# Reading the interface of a minibinder against a DUF3284 protein

The starting design is a helical minibinder of 92 residues, set against the strands and helices of a DUF3284 domain-containing protein from Eubacteriales. All structures and binding outcomes here are computed, not measured.

Target sequence: MIKYENKKIINANPDKIFNVFLDNAKDTFKKINLTNPIGCKTTKNVKRDSKSENISTSYLEITDFKKDKVYEITFTTEGQTFISRYMLNKLDNNQTELTSVEKFINNNNPNKILDSITKFFYSSKVKKRFNHIVNNIESNI

Starting design: GKEEKKVLRELLKILRENKEPSAFDQVEQRLKSAIMTAKEEGNKEAADFFATLFVYISHMIEQASNPFFKTETDEELRQSIILYLEKLLKAQ

Here is the predicted structure of the unmutated complex.
Amino acid sequence: MIKYENKKIINANPDKIFNVFLDNAKDTFKKINLTNPIGCKTTKNVKRDSKSENISTSYLEITDFKKDKVYEITFTTEGQTFISRYMLNKLDNNQTELTSVEKFINNNNPNKILDSITKFFYSSKVKKRFNHIVNNIESNI
Amino acid sequence: GKEEKKVLRELLKILRENKEPSAFDQVEQRLKSAIMTAKEEGNKEAADFFATLFVYISHMIEQASNPFFKTETDEELRQSIILYLEKLLKAQ
Repeated sequence: MIKYENKKIINANPDKIFNVFLDNAKDTFKKINLTNPIGCKTTKNVKRDSKSENISTSYLEITDFKKDKVYEITFTTEGQTFISRYMLNKLDNNQTELTSVEKFINNNNPNKILDSITKFFYSSKVKKRFNHIVNNIESNI
Repeated sequence: GKEEKKVLRELLKILRENKEPSAFDQVEQRLKSAIMTAKEEGNKEAADFFATLFVYISHMIEQASNPFFKTETDEELRQSIILYLEKLLKAQ
């Protein structure tokens, strides 16, 4: 398991921050049930070759959703998962700590060289993604 | 190994020669095919290598399609994956 964690204090109450996550959930999960969003999925199919009906499925799923506190989506492909979890901790009336946790759960035998290069490369992408999310939040408050 | 290098070179060729978003679909398809071939040949090390690589690349592509996560244009993503694959190929 590989885990990436980022945190930032945002000068807004959790409800305003969470609305940005809710807007993303509505855009990503067109069939979302806002009363009970957990378990909502969206899918992607990949053919294994140009002549085959053999399809491999990838999907996103809302795996945790607690208004103003938690938004979690899970990407699954080939029986392996990336989990992206966003948590809001209210500090006072005008400040919230946002924590982002990204986890990769891999069932394959480790390849040390692949894992080392990928870990270094991917940590930069995760940090850039977190900064982008923070910028989106701050732009929409 | 030799199978990993062969497939990595093929993926690089796809990305260098096709600048359209369809290149990402072709990369995913080639990796799925590589996983199946490696399994059929009993090459578990290569199969695990390709499966792990597929998951990371597939996730990068998925992130690029979602405005909430998107930090790169399709061209920037294509170049980023090329650099990633080049580093993997040099390390093989």

Binder helix 3 runs through the middle of the site, bringing V55, Y56 and H59 to an aromatic patch that includes the target's F82, F104 and Y122. Helix 2 faces the target's charged K44, R48 and E78, while helix 4 covers its L114, I117 and F121. From the loop between helices 3 and 4, the binder's F68 and F69 reach the target's Y86 and I133.

Each mutant is compared with its parent, the best design up to that point.

## 1. K32Y

Is K32Y, in helix 2, predicted to be an improvement or a regression in binding? An improvement. The lysine touches the target's R48, hydrogen-bonds to S56 and forms a salt bridge with E78. Tyrosine gives up those bonds but spreads onto V46, K47, N54 and I55, hydrogen-bonding to the I55 backbone. Its broad ring probably suits this strand surface better than a slender charged chain does. This mutant becomes the parent.

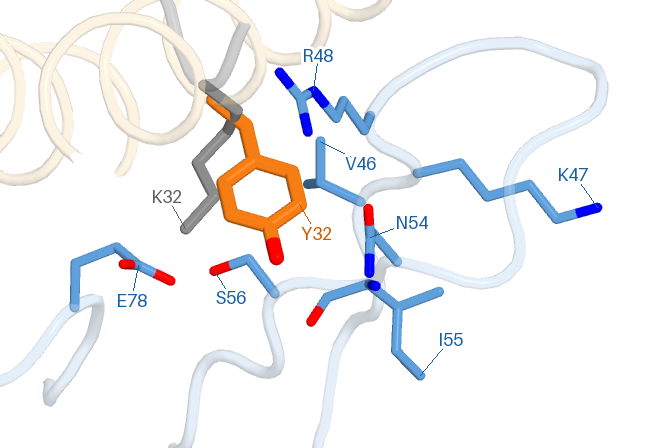
K32Y, with the old side chain in gray, the new one in orange and target residues, including V46, R48, I55 and S56, in blue. Here and below, any dashes link polar atoms that lie close in one sampled model; a bond that most other predictions lack is treated as absent in the text.

## 2. E40G

Does E40G come out as a predicted gain, loss or wash? A wash. This helix 2 glutamate forms a salt bridge with the target's R48, whereas glycine makes no lasting contact. The bridge seems dispensable, perhaps because other binder residues also engage R48. The parent stays.

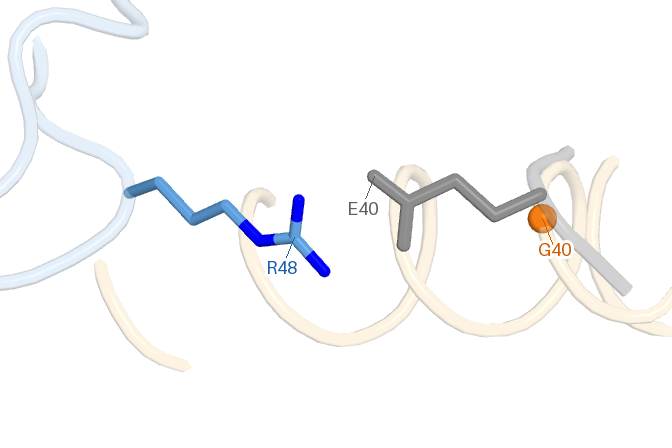
E40G beside the target's R48.

## 3. S80D

Should S80D count as a gain-of-binding replacement? No, its predicted effect is neutral. On helix 4, serine's hydrogen bond to the target's K125 becomes a salt bridge. The added attraction may be offset by the cost of drawing water away from a charge. S80 is kept.

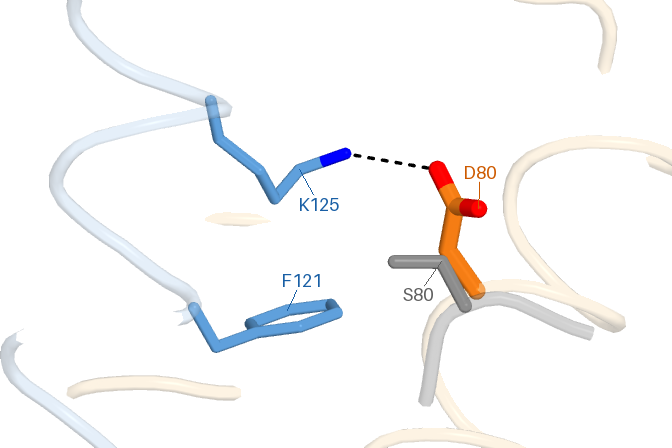
S80D with the target's F121 and K125.

## 4. D48N

Is D48N expected to enhance affinity or reduce it? Neither. The helix 3 aspartate rests against the target's N108 and hydrogen-bonds to the N109 backbone. Asparagine, similar in shape but uncharged, keeps only the N108 contact, which suggests that the bond adds little. The parent is unchanged.

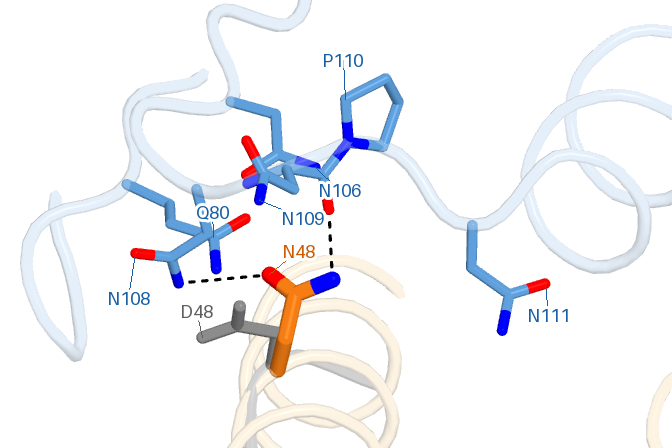
D48N near the target's N108, N109 and P110.

## 5. E62M

What does E62M do to modelled affinity? Nothing meaningful. Both side chains reach from helix 3 to the target's L60 and F75. Methionine looks a natural partner for these hydrophobic residues, but the carbon stem of glutamate may already cover them adequately. E62 stays.

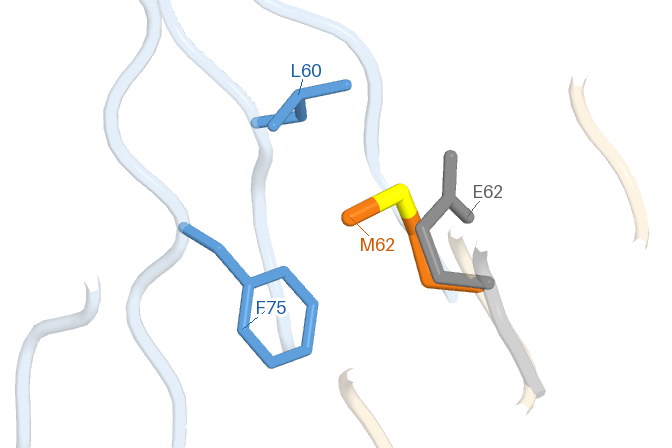
E62M against the target's L60 and F75.

## 6. M60H

Does the M60H mutant retain less predicted affinity than the parent? No, about the same. Methionine, in helix 3, touches the target's F121, Y122 and K125, and histidine lets go of F121. Elsewhere, the binder's H59 loses its hydrogen bond to Y122, while its L53 gains contact with the target's L114. These shifts may balance out, and M60 remains.

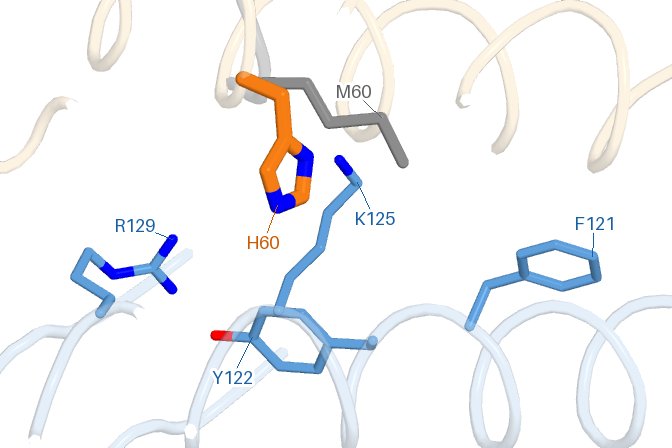
M60H among the target's F121, Y122, K125 and R129.

## 7. T52V

Does T52V improve computed binding or set it back? Neither; it performs on par. Valine replaces the hydroxyl of this helix 3 threonine with a methyl group, dropping a hydrogen bond to the target's Q80 while still touching F104 and L114. Shape appears to matter more here than the bond. The parent keeps T52.

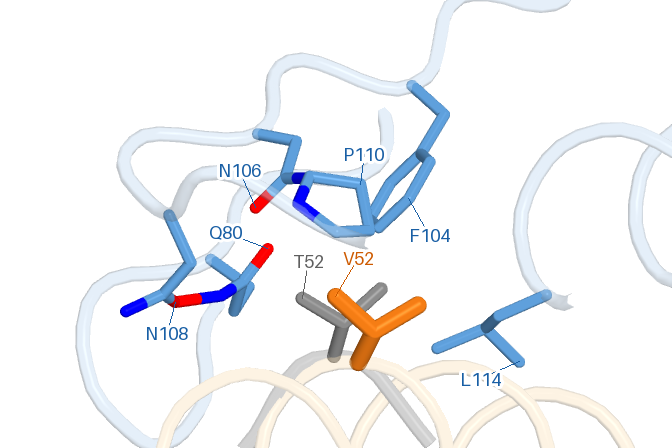
T52V with the target's Q80, F104 and L114.

## 8. D48K

A quick check on D48K: gain, loss or wash? The prediction is a wash. Like asparagine, lysine stays against the target's N108 without bonding to the N109 backbone. Negative, neutral and positive side chains fare alike, so charge seems unimportant at this position. D48 stays.

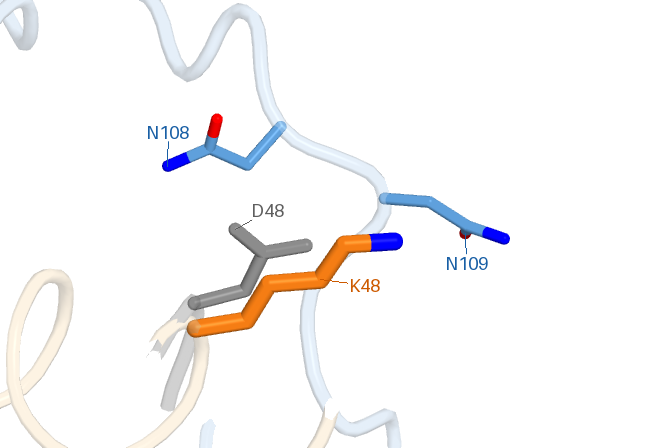
D48K beside the target's N108 and N109.

## 9. L88F

Should L88F, in helix 4, be considered a gain-of-binding replacement? Yes, it gains predicted binding. Both residues lie against the target's L114 and I117, but the larger ring may cover that hydrophobic surface more fully. The binder's Y56 also gains contact with the target's F121 and a hydrogen bond to its backbone, so part of the benefit could be indirect. L88F joins K32Y in the parent.

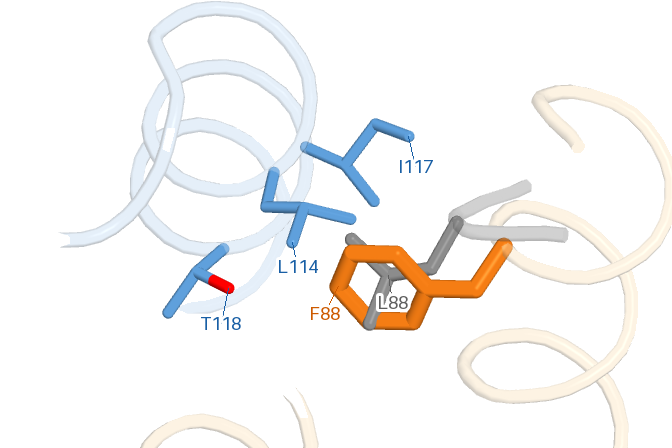
L88F against the target's L114, I117 and T118.

## 10. E72Y

Would you expect E72Y to raise affinity or lower it? It is predicted to do neither. This loop glutamate forms a salt bridge with the target's K125, whereas tyrosine leans on K128. One contact apparently substitutes for the other, and the parent stands.

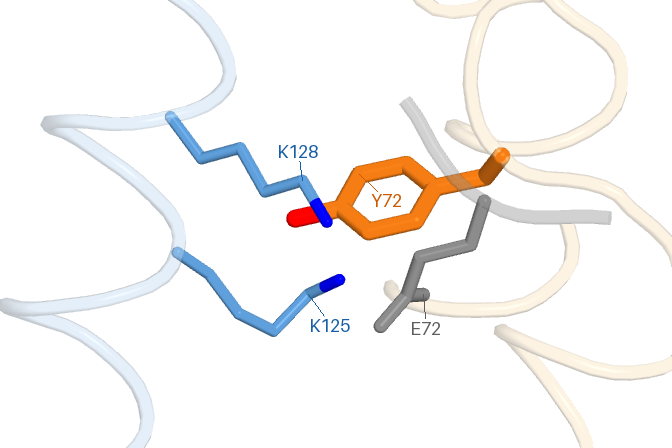
E72Y with the target's K125 and K128.

## 11. Y32H

What does Y32H do to predicted affinity? It lowers it sharply. Histidine still meets the target's V46, K47, R48 and S56, but loses N54, I55 and the hydrogen bond to the I55 backbone. Farther away, the binder's Y56 parts from the target's F121. An aromatic ring alone seems insufficient without tyrosine's reach and hydroxyl. Y32 is retained.

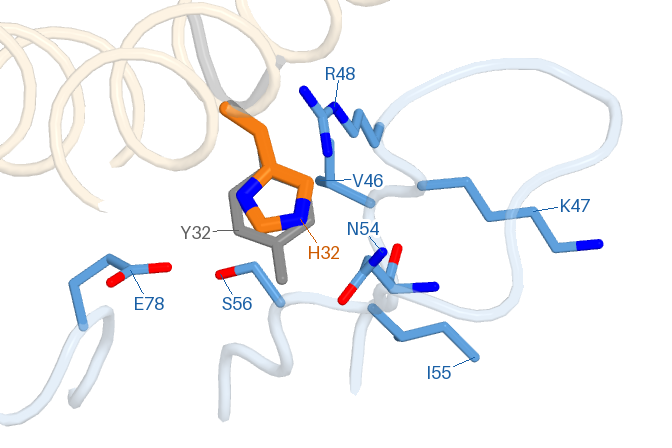
Y32H beside the target's V46, R48, N54, I55 and S56.

## 12. F49V

Does the F49V mutant hold less affinity than the parent? No, it is predicted to hold more. Either residue touches the target's L114 from helix 3, so the direct contact does not explain the gain. With valine, however, the binder's L53 and Y84 also reach L114, suggesting that a smaller side chain lets its neighbours settle closer. F49V is carried forward with K32Y and L88F.

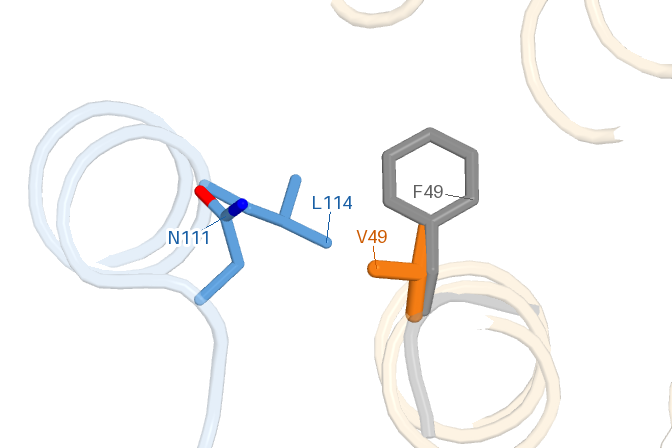
F49V near the target's N111 and L114.

## 13. F88L

In modelled binding, is F88L an improvement or a regression? A large regression. In this parent, phenylalanine spans the target's N111, I113, L114 and I117, while leucine reaches only L114 and I117. The binder's L53 also loses L114, and its Y56 loses the target's F121. The ring probably helps seat helix 3 as well as helix 4. F88 stays.

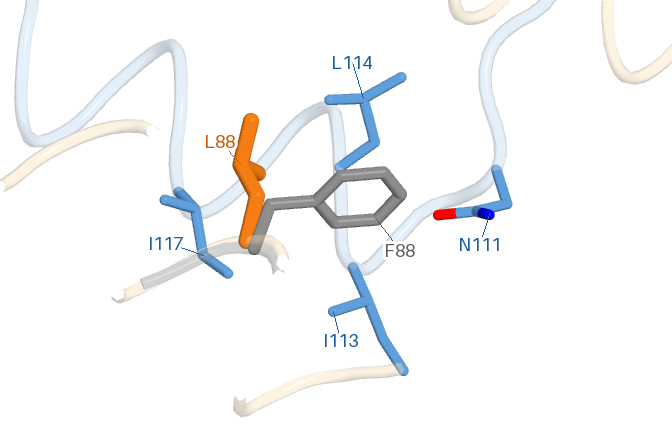
F88L with the target's N111, I113, L114 and I117.

## 14. A51I

Is A51I a computed gain, loss or wash? A wash. The helix 3 alanine only grazes the target's N108, and isoleucine merely brushes Q80 and N108. These polar neighbours seem to offer little to extra hydrophobic bulk. The parent keeps A51.

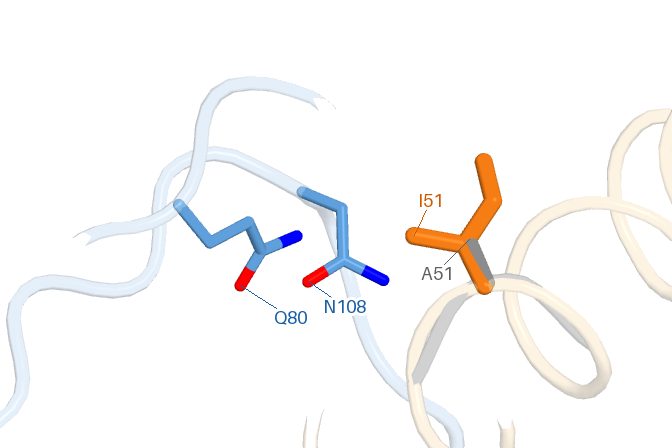
A51I near the target's Q80 and N108.

## 15. V55A

Does V55A qualify as a gain-of-binding replacement? No, predicted binding is about level. Valine, in helix 3, contacts the target's T77, Q80, F82 and F104, and alanine keeps Q80 and F82. New contacts from the binder's Y32 and I35 to the target's E78 may make up the difference. V55 remains.

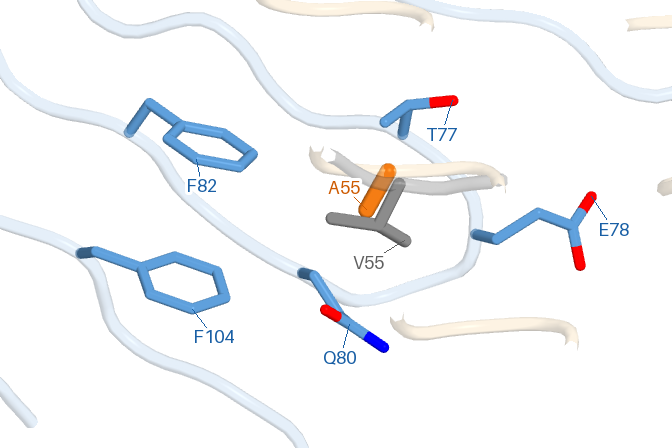
V55A among the target's T77, E78, Q80, F82 and F104.

## 16. H59Y

Is H59Y expected to be affinity-enhancing or affinity-reducing? Neither. Both rings extend from helix 3 to the target's F75, F82 and Y122. This aromatic cluster seems to accept either one, with no reward for the larger. The parent is unchanged.

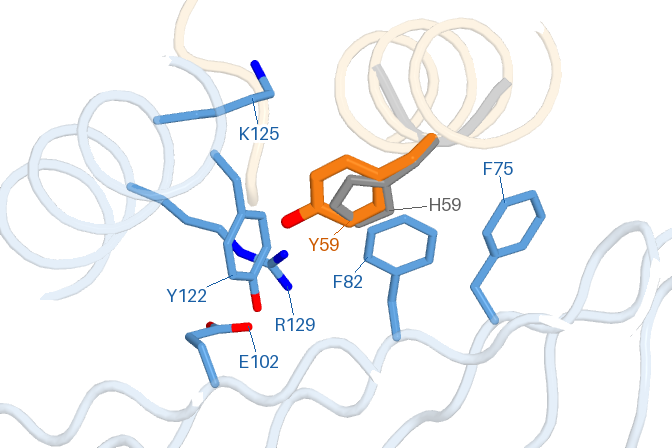
H59Y against the target's F75, F82 and Y122.

## 17. K70E

What happens to affinity with K70E? It is predicted to hold steady. This loop lysine hydrogen-bonds through its backbone to the target's H132, while glutamate only skims K125 and H132. Neither the bond nor the positive charge appears essential. K70 stays.

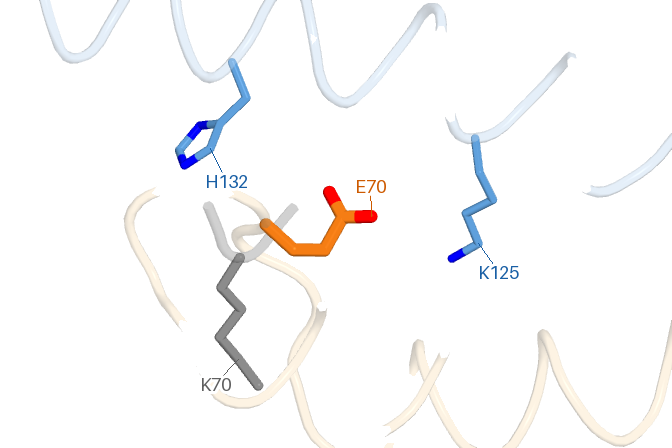
K70E with the target's K125 and H132.

## 18. Y56I

Does the Y56I mutant retain less computed affinity than the parent? Yes, it retains less. From helix 3, tyrosine lies along the target's T118, F121 and Y122 and hydrogen-bonds to the backbone of F121 and Y122. Isoleucine picks up F82 and F104 but loses F121, and it has no hydroxyl to form those bonds. The new hydrophobic contacts apparently do not compensate, and Y56 is kept.

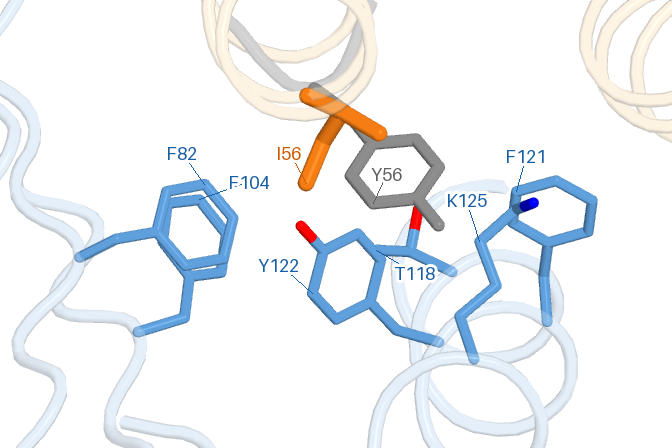
Y56I among the target's F82, F104, T118, F121 and Y122.

## 19. Q29T

Is Q29T a step forward or back in predicted binding? Neither; it matches the parent. The helix 2 glutamine rests on the target's R48 and D49, whereas the shorter threonine makes only glancing contact with V46, K47 and R48. Glutamine's reach to this loop seems to add little. Q29 stays.

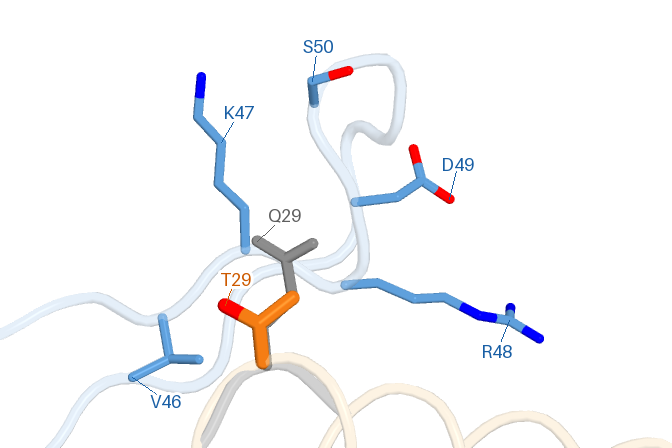
Q29T beside the target's V46, K47, R48 and D49.

## The resulting design

The best design overall carries K32Y, F49V and L88F, and is predicted to bind far better than the start, with a confidently modelled interface.

Final sequence: GKEEKKVLRELLKILRENKEPSAFDQVEQRLYSAIMTAKEEGNKEAADVFATLFVYISHMIEQASNPFFKTETDEELRQSIILYLEKFLKAQ

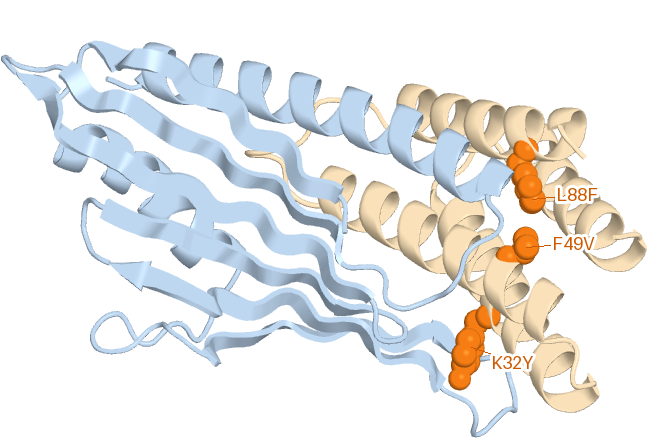
The whole final complex, with the target in pale blue, the binder in pale orange and the side chains from K32Y, F49V and L88F as orange spheres.

## What this target wants from a binder

The predictions favor an aromatic anchor on each contacting helix. At binder position 32, tyrosine covers the target's strand surface and bonds to the I55 backbone. At 56, another tyrosine reaches the target's backbone at F121 and Y122. At 88, phenylalanine covers the target's hydrophobic I113, L114 and I117. Bigger is not always preferred: position 49 does better with valine than with phenylalanine, probably because that leaves other binder residues room around the target's L114.

The replacements tried at binder positions 29, 40, 48, 51, 52, 55, 59, 60, 62, 70, 72 and 80 each leave predicted binding about level, though they are untested in combination. Adding or removing a single salt bridge among them makes little difference. What the predictions argue against is shrinking the anchors, with histidine at 32 and leucine at 88 costing the most and isoleucine at 56 also a clear loss.